# Editing a minibinder against a RidA family protein

The target is a RidA family protein from Pseudomonadota.

Target sequence: MTRFKLTAPGSWGEKSAKNYSYSMVMEVDGRVELSGQGGWNPDTLDFPVGVPIEAEINQAFDNVAFMLRQIGLDWTNVAHVNSYHTLEPDGTILAATAEMARQFRKRMPDHKPIWTCLGVAVLGDPKMHVEIRVTAFRV

Starting binder sequence: EPEELKKLSPEEKEIGIRILKKFMKDANKGTAKALYEGLTDEEKRLVSKVAALAGIEDPVDAAAKLNKVIYEYAKDDDLLQ

Predicted starting complex, target first:
């Protein structure tokens, strides 16, 4: 008997389990870990082109919110964030980190999660510029 | 506020919001070039204004610049839903 529960809810959860053999949600004793969420369009699972990184980050936050809702949680349950960003043309991730902070204030007005923020050369899809990994807790 | 945003009328900002929504919602329909080419004449005139203001030669790059300017204007007000 394993201590952890694994699920792959929603259309991209099911696609990921089928096509890449991994789950979206792990839960152990009320601690919840999500697989990294990107800024894909939730209906098409493709990425916008010609839009600012802030729009992609906003969609990634909405995609995290969607996945949390599948298990009865929301952003107010999130205590730990890891985020991974490809470089902007200026060679930095400064626009991305500013948008992350704006989204934290918007989604979690009553608490501030711990956060690690990294620049990376590439993400799992070459159209991705952000991926967000969260740890959440049931009450 | 970006300098380019200060030179746009309220009507032009509404046009900019429509353009940005097309780019955000229709990305799986093509490239940034295809999305630009599908804009109305009114929308393309706004892109041309931004191209002139920003010194941008490629209208696709000017559309991307406009999208960034408009996102900064609209992002906090639910105008992009």
């Amino acid at each position: 008997m394993t201590r952890f529960k694994l699920t792959a809810p929603g259309s991209w959860g099911e696609k990921s389990a089928k096509n890449y053999s991994y789950s979206m949600v792990m839960e152990v004793d009320g601690r919840v870990e999500l697989s990294g969420q990107g800024g894909w369009n939730p209906d098409t699972l493709d990425f916008p082109v010609g839009v600012p990184i802030e729009a992609e980050i906003n969609q990634a936050f909405d995609n995290v919110a969607f996945m949390l809702r599948q298990i009865g949680l929301d952003w107010t349950n999130v205590a730990h964030v890891n985020s991974y960003h490809t470089l902007e043309p200026d060679g930095t991730i400064l626009a991305a980190t500013a948008e992350m902070a704006r989204q934290f204030r918007k989604r979690m007005p009553d608490h501030k999660p711990i956060w690690t923020c990294l620049g990376v050369a590439v993400l799992g899809d070459p159209k991705m510029h952000v991926e967000i990994r969260v740890t959440a807790f049931r009450v | 506020e970006p300098e380019e945003l200060k030179k746009l009328s309220p009507e032009e900002k509404e046009i900019g919001i429509r353009i940005l929504k097309k780019f955000m919602k229709d990305a799986n329909k093509g490239t940034a070039k295809a999305l630009y080419e599908g804009l109305t004449d009114e929308e393309k005139r706004l892109v041309s204004k931004v191209a002139a203001l920003a010194g941008i030669e490629d209208p696709v790059d000017a559309a991307a610049k406009l999208n960034k300017v408009i996102y900064e204007y609209a992002k906090d007000d639910d105008l992009l839903q």

Every structure and outcome here comes from computation, and none from measurement.

## 1. Asn28→Tyr

The binder's loop residue Asn28 rests against target Thr44 and Asp46. Say we engineer in Asn28→Tyr: gain, loss, or no real change in binding?

A predicted loss. The variant has no reliable bound pose, perhaps because the ring is too bulky for this polar patch.

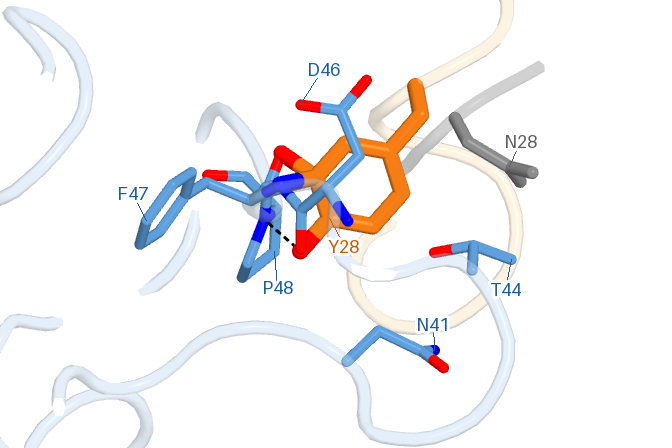
Asn28→Tyr, with the old side chain gray, the new one orange, and target residues including Thr44 and Asp46 blue. These views use one predicted model apiece and draw its polar contacts as dashes; the discussion ignores those that don't recur across predictions.

## 2. Lys68→Trp

Lys68, on binder helix 5, touches target Pro52 and forms a salt bridge with Glu54. Is Lys68→Trp affinity-enhancing, affinity-reducing, or affinity-neutral?

Affinity-reducing, by prediction, with no dependable placement on the target. Tryptophan cannot supply the charge that pairs with Glu54, a likely cost.

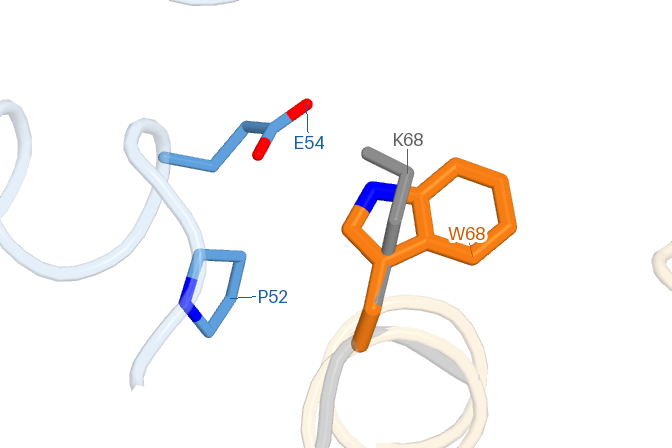
Lys68→Trp, overlaid on the earlier pose beside target Pro52 and Glu54.

## 3. Phe23→Ala and Tyr71→Ile

Binder Phe23, on helix 2, lies against target Gly50, while binder Tyr71, on helix 5, covers target Pro52, Glu54 and Ala55. Do Phe23→Ala and Tyr71→Ile together weaken or strengthen the grip?

They weaken the predicted grip and leave the pose uncertain. Removing two rings probably sacrifices packing, though neither edit can be blamed individually.

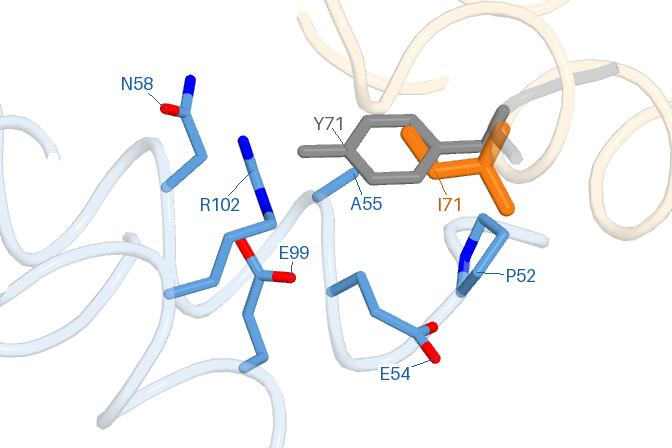
Tyr71→Ile near target Pro52, Glu54 and Ala55.

## 4. Thr31→Tyr

Thr31, in a binder loop, only grazes target Val49. Is it true that Thr31→Tyr leaves binding unaffected?

No, predicted binding drops. No trustworthy pose emerges, and the faint original contact does not explain why.

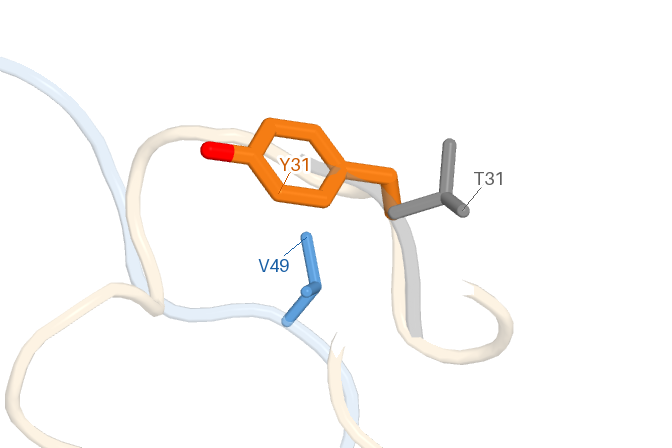
Thr31→Tyr, overlaid on the earlier pose beside target Val49.

## 5. Lys75→Arg

Lys75, on binder helix 5, leans on target Arg102 despite their shared positive charge. Does engineering in Lys75→Arg bring a gain, a loss, or no real change?

A predicted gain, and this variant replaces the starting design as the incumbent, the best so far. Arg75 stays against Arg102 and adds a salt bridge to target Glu99. Arginine's longer reach and broad charged tip probably make that pairing possible.

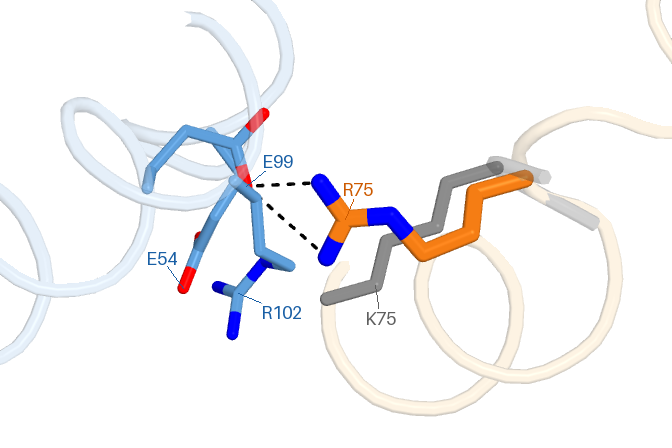
Lys75→Arg with target Glu54, Glu99 and Arg102.

## 6. Met24→Ala

The binder's loop residue Met24 brushes target Val51 and Ala55. How would you categorise Met24→Ala: affinity-enhancing, affinity-reducing, or affinity-neutral?

Strongly affinity-reducing in the prediction, with no settled pose. Such light contacts do not account for so large a loss.

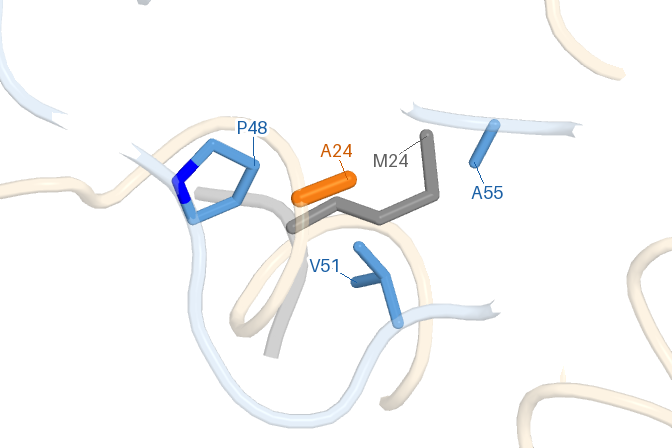
Met24→Ala near target Pro48, Val51 and Ala55.

## 7. Leu20→Tyr

Leu20, on binder helix 2, just reaches target Pro52. Would you say Leu20→Tyr weakens or strengthens the grip?

Neither: the modelled grip is essentially unchanged, and the edit is dropped. Tyr20 meets target Ala55, binder Met24 and Asn67 settle against target Pro48 and Val51 respectively, and binder Tyr71 hydrogen-bonds to target Glu99. Binder Asn28, however, loses a hydrogen bond to target Thr44, which may offset these additions.

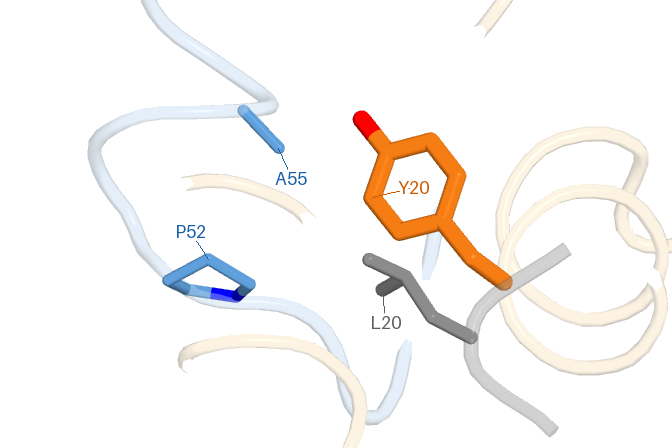
Leu20→Tyr beside target Pro52 and Ala55.

## 8. Met24→Ala and Ala64→Lys

Binder Met24 lightly touches target Val51 and Ala55, and Ala64, on binder helix 5, skims target Gly50. Is binding unaffected by Met24→Ala together with Ala64→Lys?

No, predicted binding rises, and both edits join the incumbent. Lys64 lies against Gly50 and Ala24 grazes target Pro48 and Val51, while binder Asn28 loses its hydrogen bond to target Thr44. Only Lys64 separates this variant from that of step 6, so it appears to compensate, perhaps through its longer reach. Whether Ala24 helps alongside it is untested.

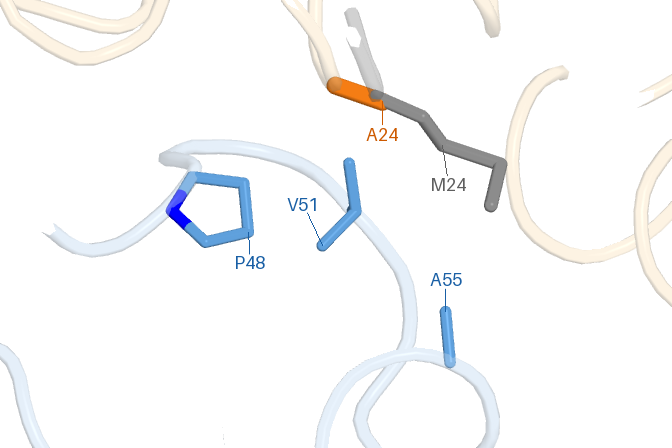
Met24→Ala with target Pro48, Val51 and Ala55.

## 9. Leu20→Tyr

Binder Leu20 now makes glancing contact with target Val51 and Pro52. Say we introduce Leu20→Tyr here: gain, loss, or no real change?

A computed gain, and the edit is kept. Tyr20 presses on Val51, a nonpolar partner suited to its ring. The same edit is neutral in step 7, so its value seems to depend on its surroundings; the smaller binder Ala24 may leave it room.

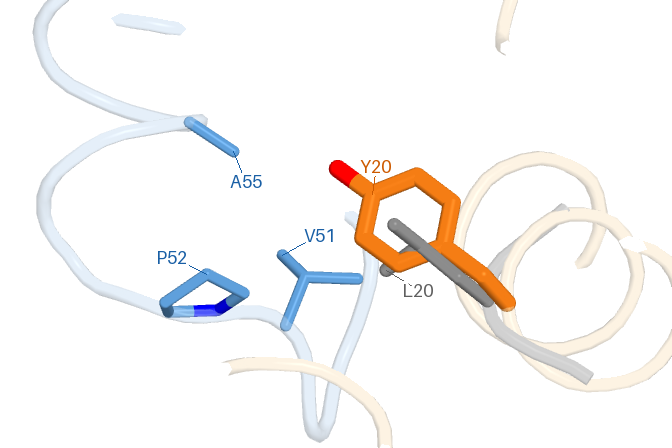
Leu20→Tyr beside target Val51, Pro52 and Ala55.

## 10. Tyr71→Thr

Binder Tyr71 still spans target Pro52, Glu54 and Ala55. Does Tyr71→Thr count as affinity-enhancing, affinity-reducing, or affinity-neutral?

Sharply affinity-reducing, as modelled, and the binder cannot be placed reliably. Threonine, like isoleucine in step 3, is probably too short to cover the surface beneath the ring.

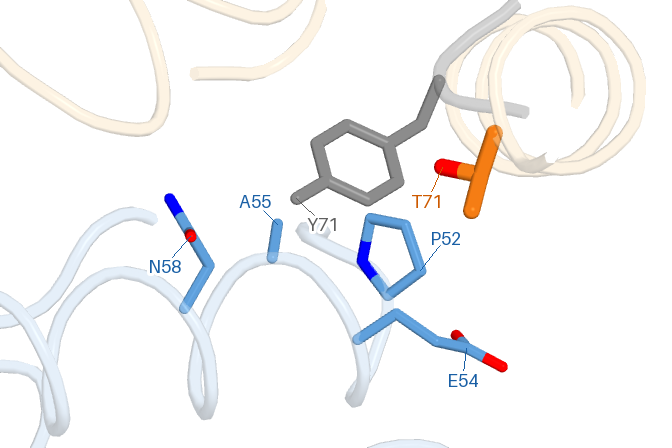
Tyr71→Thr with target Pro52, Glu54, Ala55 and Asn58.

## 11. Ala27→Thr

The binder's loop residue Ala27 nestles against target Asp46, Phe47 and Pro48. Does Ala27→Thr loosen or tighten the grip?

Neither: the predicted grip is about the same, so the incumbent keeps alanine. Thr27 retains those contacts and adds a hydrogen bond to target Thr44, which may only repay the cost of taking its hydroxyl out of water.

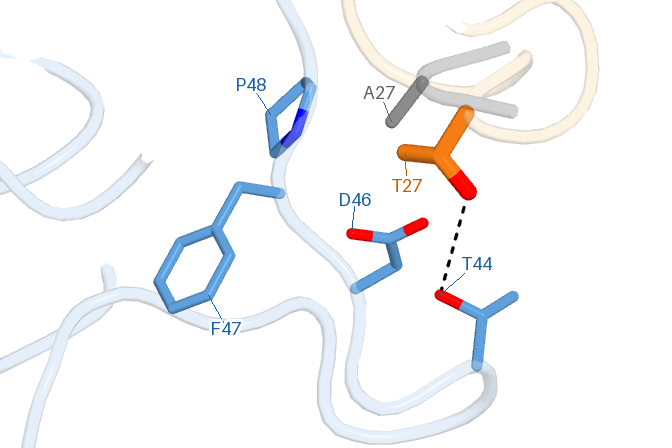
Ala27→Thr among target Thr44, Asp46, Phe47 and Pro48.

## 12. Asn28→Tyr and Lys68→Phe

Binder Asn28 now only brushes target Asp46, while binder Lys68 touches target Pro52 and pairs with Glu54. Is it true that Asn28→Tyr with Lys68→Phe leaves binding as it is?

No, predicted binding falls steeply. Tyr28 hardly engages Asp46, and Phe68 rests on Pro52 and Glu54 without a salt bridge. The missing charge is a plausible cause, as in step 2, but Tyr28 is unfavorable in step 1, so both may contribute.

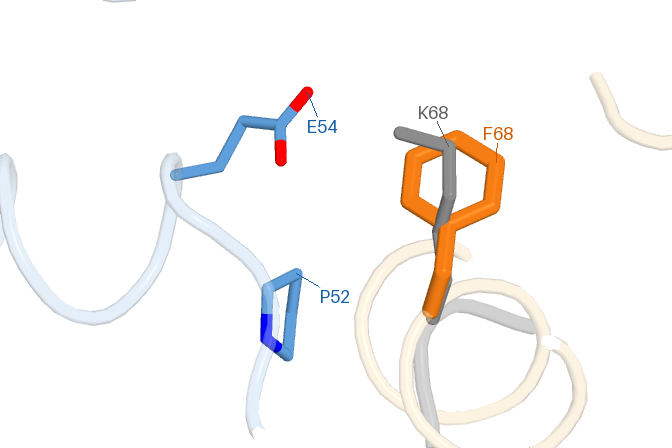
Lys68→Phe beside target Pro52 and Glu54.

## 13. Arg75→Lys

Binder Arg75 forms a salt bridge with target Glu99 and lies against Arg102. Suppose we make Arg75→Lys: gain, loss, or no real change?

A predicted loss. Lys75 remains near the like-charged Arg102 without the bridge to Glu99, and a new hydrogen bond from binder Tyr71 to the backbone of target Glu54 apparently cannot compensate. This supports the reading of step 5.

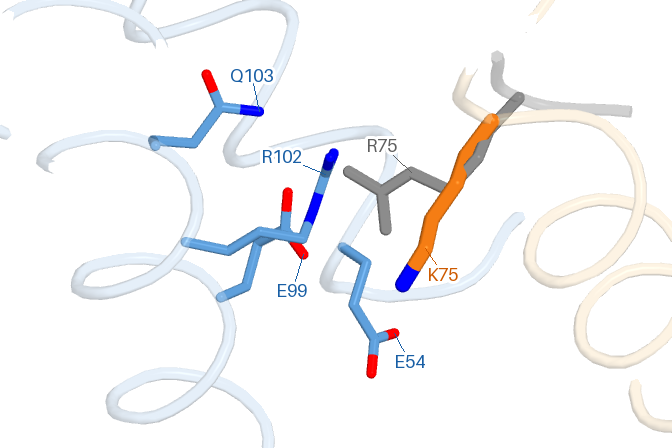
Arg75→Lys near target Glu99 and Arg102.

## 14. Ala27→Gly and Asn67→Ser

Binder Ala27 sits against target Asp46, Phe47 and Pro48, and Asn67, on binder helix 5, hydrogen-bonds to the backbone of target Gly50. Is Ala27→Gly with Asn67→Ser affinity-enhancing, affinity-reducing, or affinity-neutral?

Affinity-reducing, by computation. Ser67 keeps the hydrogen bond, but Gly27 only skims target Phe47, Pro48 and Val49. Lost methyl packing and a floppier loop could be responsible, though the edits are not tested separately.

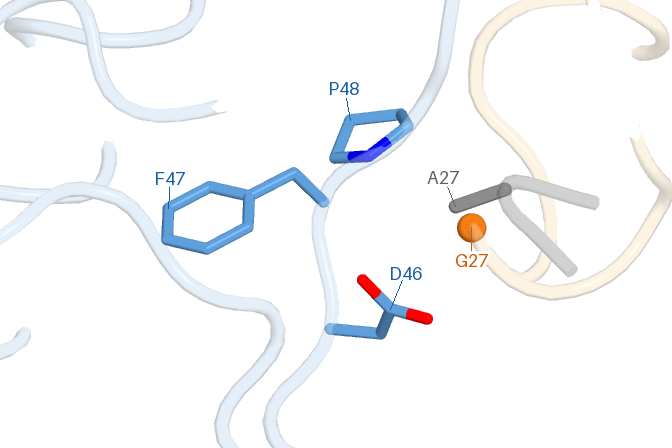
Ala27→Gly with target Asp46, Phe47 and Pro48.

## 15. Glu4→Leu and Lys25→Ile

Neither Glu4, on binder helix 1, nor Lys25, in a binder loop, touches the target consistently. Do Glu4→Leu and Lys25→Ile weaken or strengthen the grip?

They strengthen the predicted grip, and both enter the incumbent. Leu4 makes no lasting contact, but Ile25 forms a backbone-to-backbone hydrogen bond with target Val49, and binder Phe23 gains another with target Gly50. Binder Asp26 now hydrogen-bonds to target Asn41 and binder Tyr20 meets target Pro52, while binder Lys64 loses its packing against Gly50.

Isoleucine favors an extended backbone and may help align the binder's loop with the target's, though the credit cannot be divided between the edits.

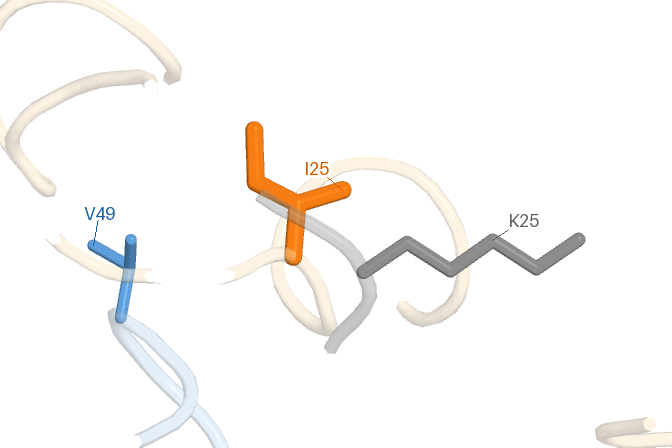
Lys25→Ile beside target Val49.

## 16. Glu57→Lys

The binder's loop residue Glu57 has no persistent contact with the target. Is binding indifferent to Glu57→Lys?

No, predicted binding drops, and the incumbent stands. Lys57 also lacks a stable contact. Binder Ala27 and Lys64 regain packing against target Pro48 and Gly50 respectively, but the three hydrogen bonds gained in step 15 disappear. The effect seems indirect, and the contacts do not reveal how it arises.

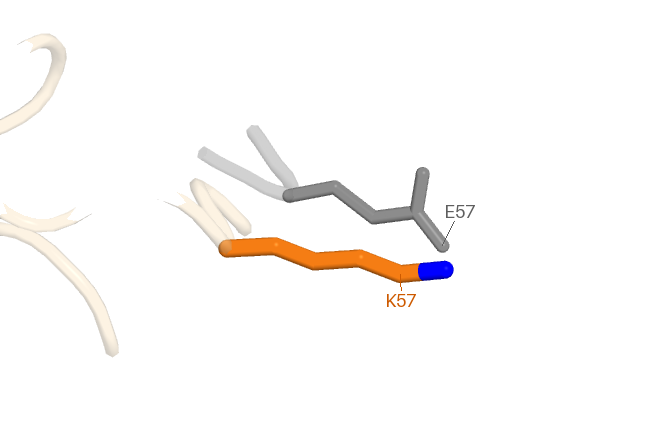
Glu57→Lys, with no target residue near enough to be drawn.

## What this target wants from a binder

The best design is the incumbent from step 15, predicted to bind far better than the start. It carries Glu4→Leu, Leu20→Tyr, Met24→Ala, Lys25→Ile, Ala64→Lys and Lys75→Arg.

Final binder sequence: EPELLKKLSPEEKEIGIRIYKKFAIDANKGTAKALYEGLTDEEKRLVSKVAALAGIEDPVDAAKKLNKVIYEYARDDDLLQ

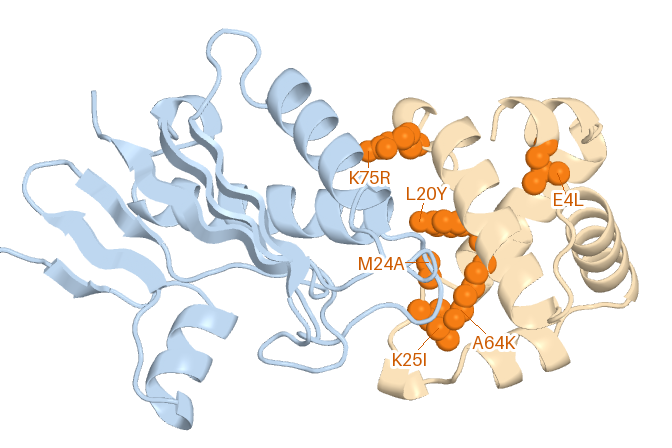
The final complex, with the target pale blue, the binder pale orange, and side chains that differ from the start as orange spheres.

The predictions favor aromatic cover over the target's stretch from Gly50 to Ala55, supplied by binder Tyr20, Phe23 and Tyr71. They also favor two positive charges on binder helix 5: Lys68 for target Glu54, and arginine rather than lysine at 75 for target Glu99.

The target's loop offers backbone hydrogen bonds. In the final model, the backbones of binder Phe23, Ile25 and Ala27 pair with those of target Gly50, Val49 and Phe47 respectively. Polar side chains add to this, with binder Asp26 bonding to target Asn41 and Thr44, and binder Asn67 to target Gly50. Binder position 27 accepts alanine or threonine.

On the binder, the predictions disfavor a short side chain at 71, an aromatic at 68, tyrosine at 28 or 31, lysine at 57, and Gly27 combined with Ser67. Some preferences are conditional: Ala24 is tolerated only alongside Lys64 in these steps, and Tyr20 helps only once both are present.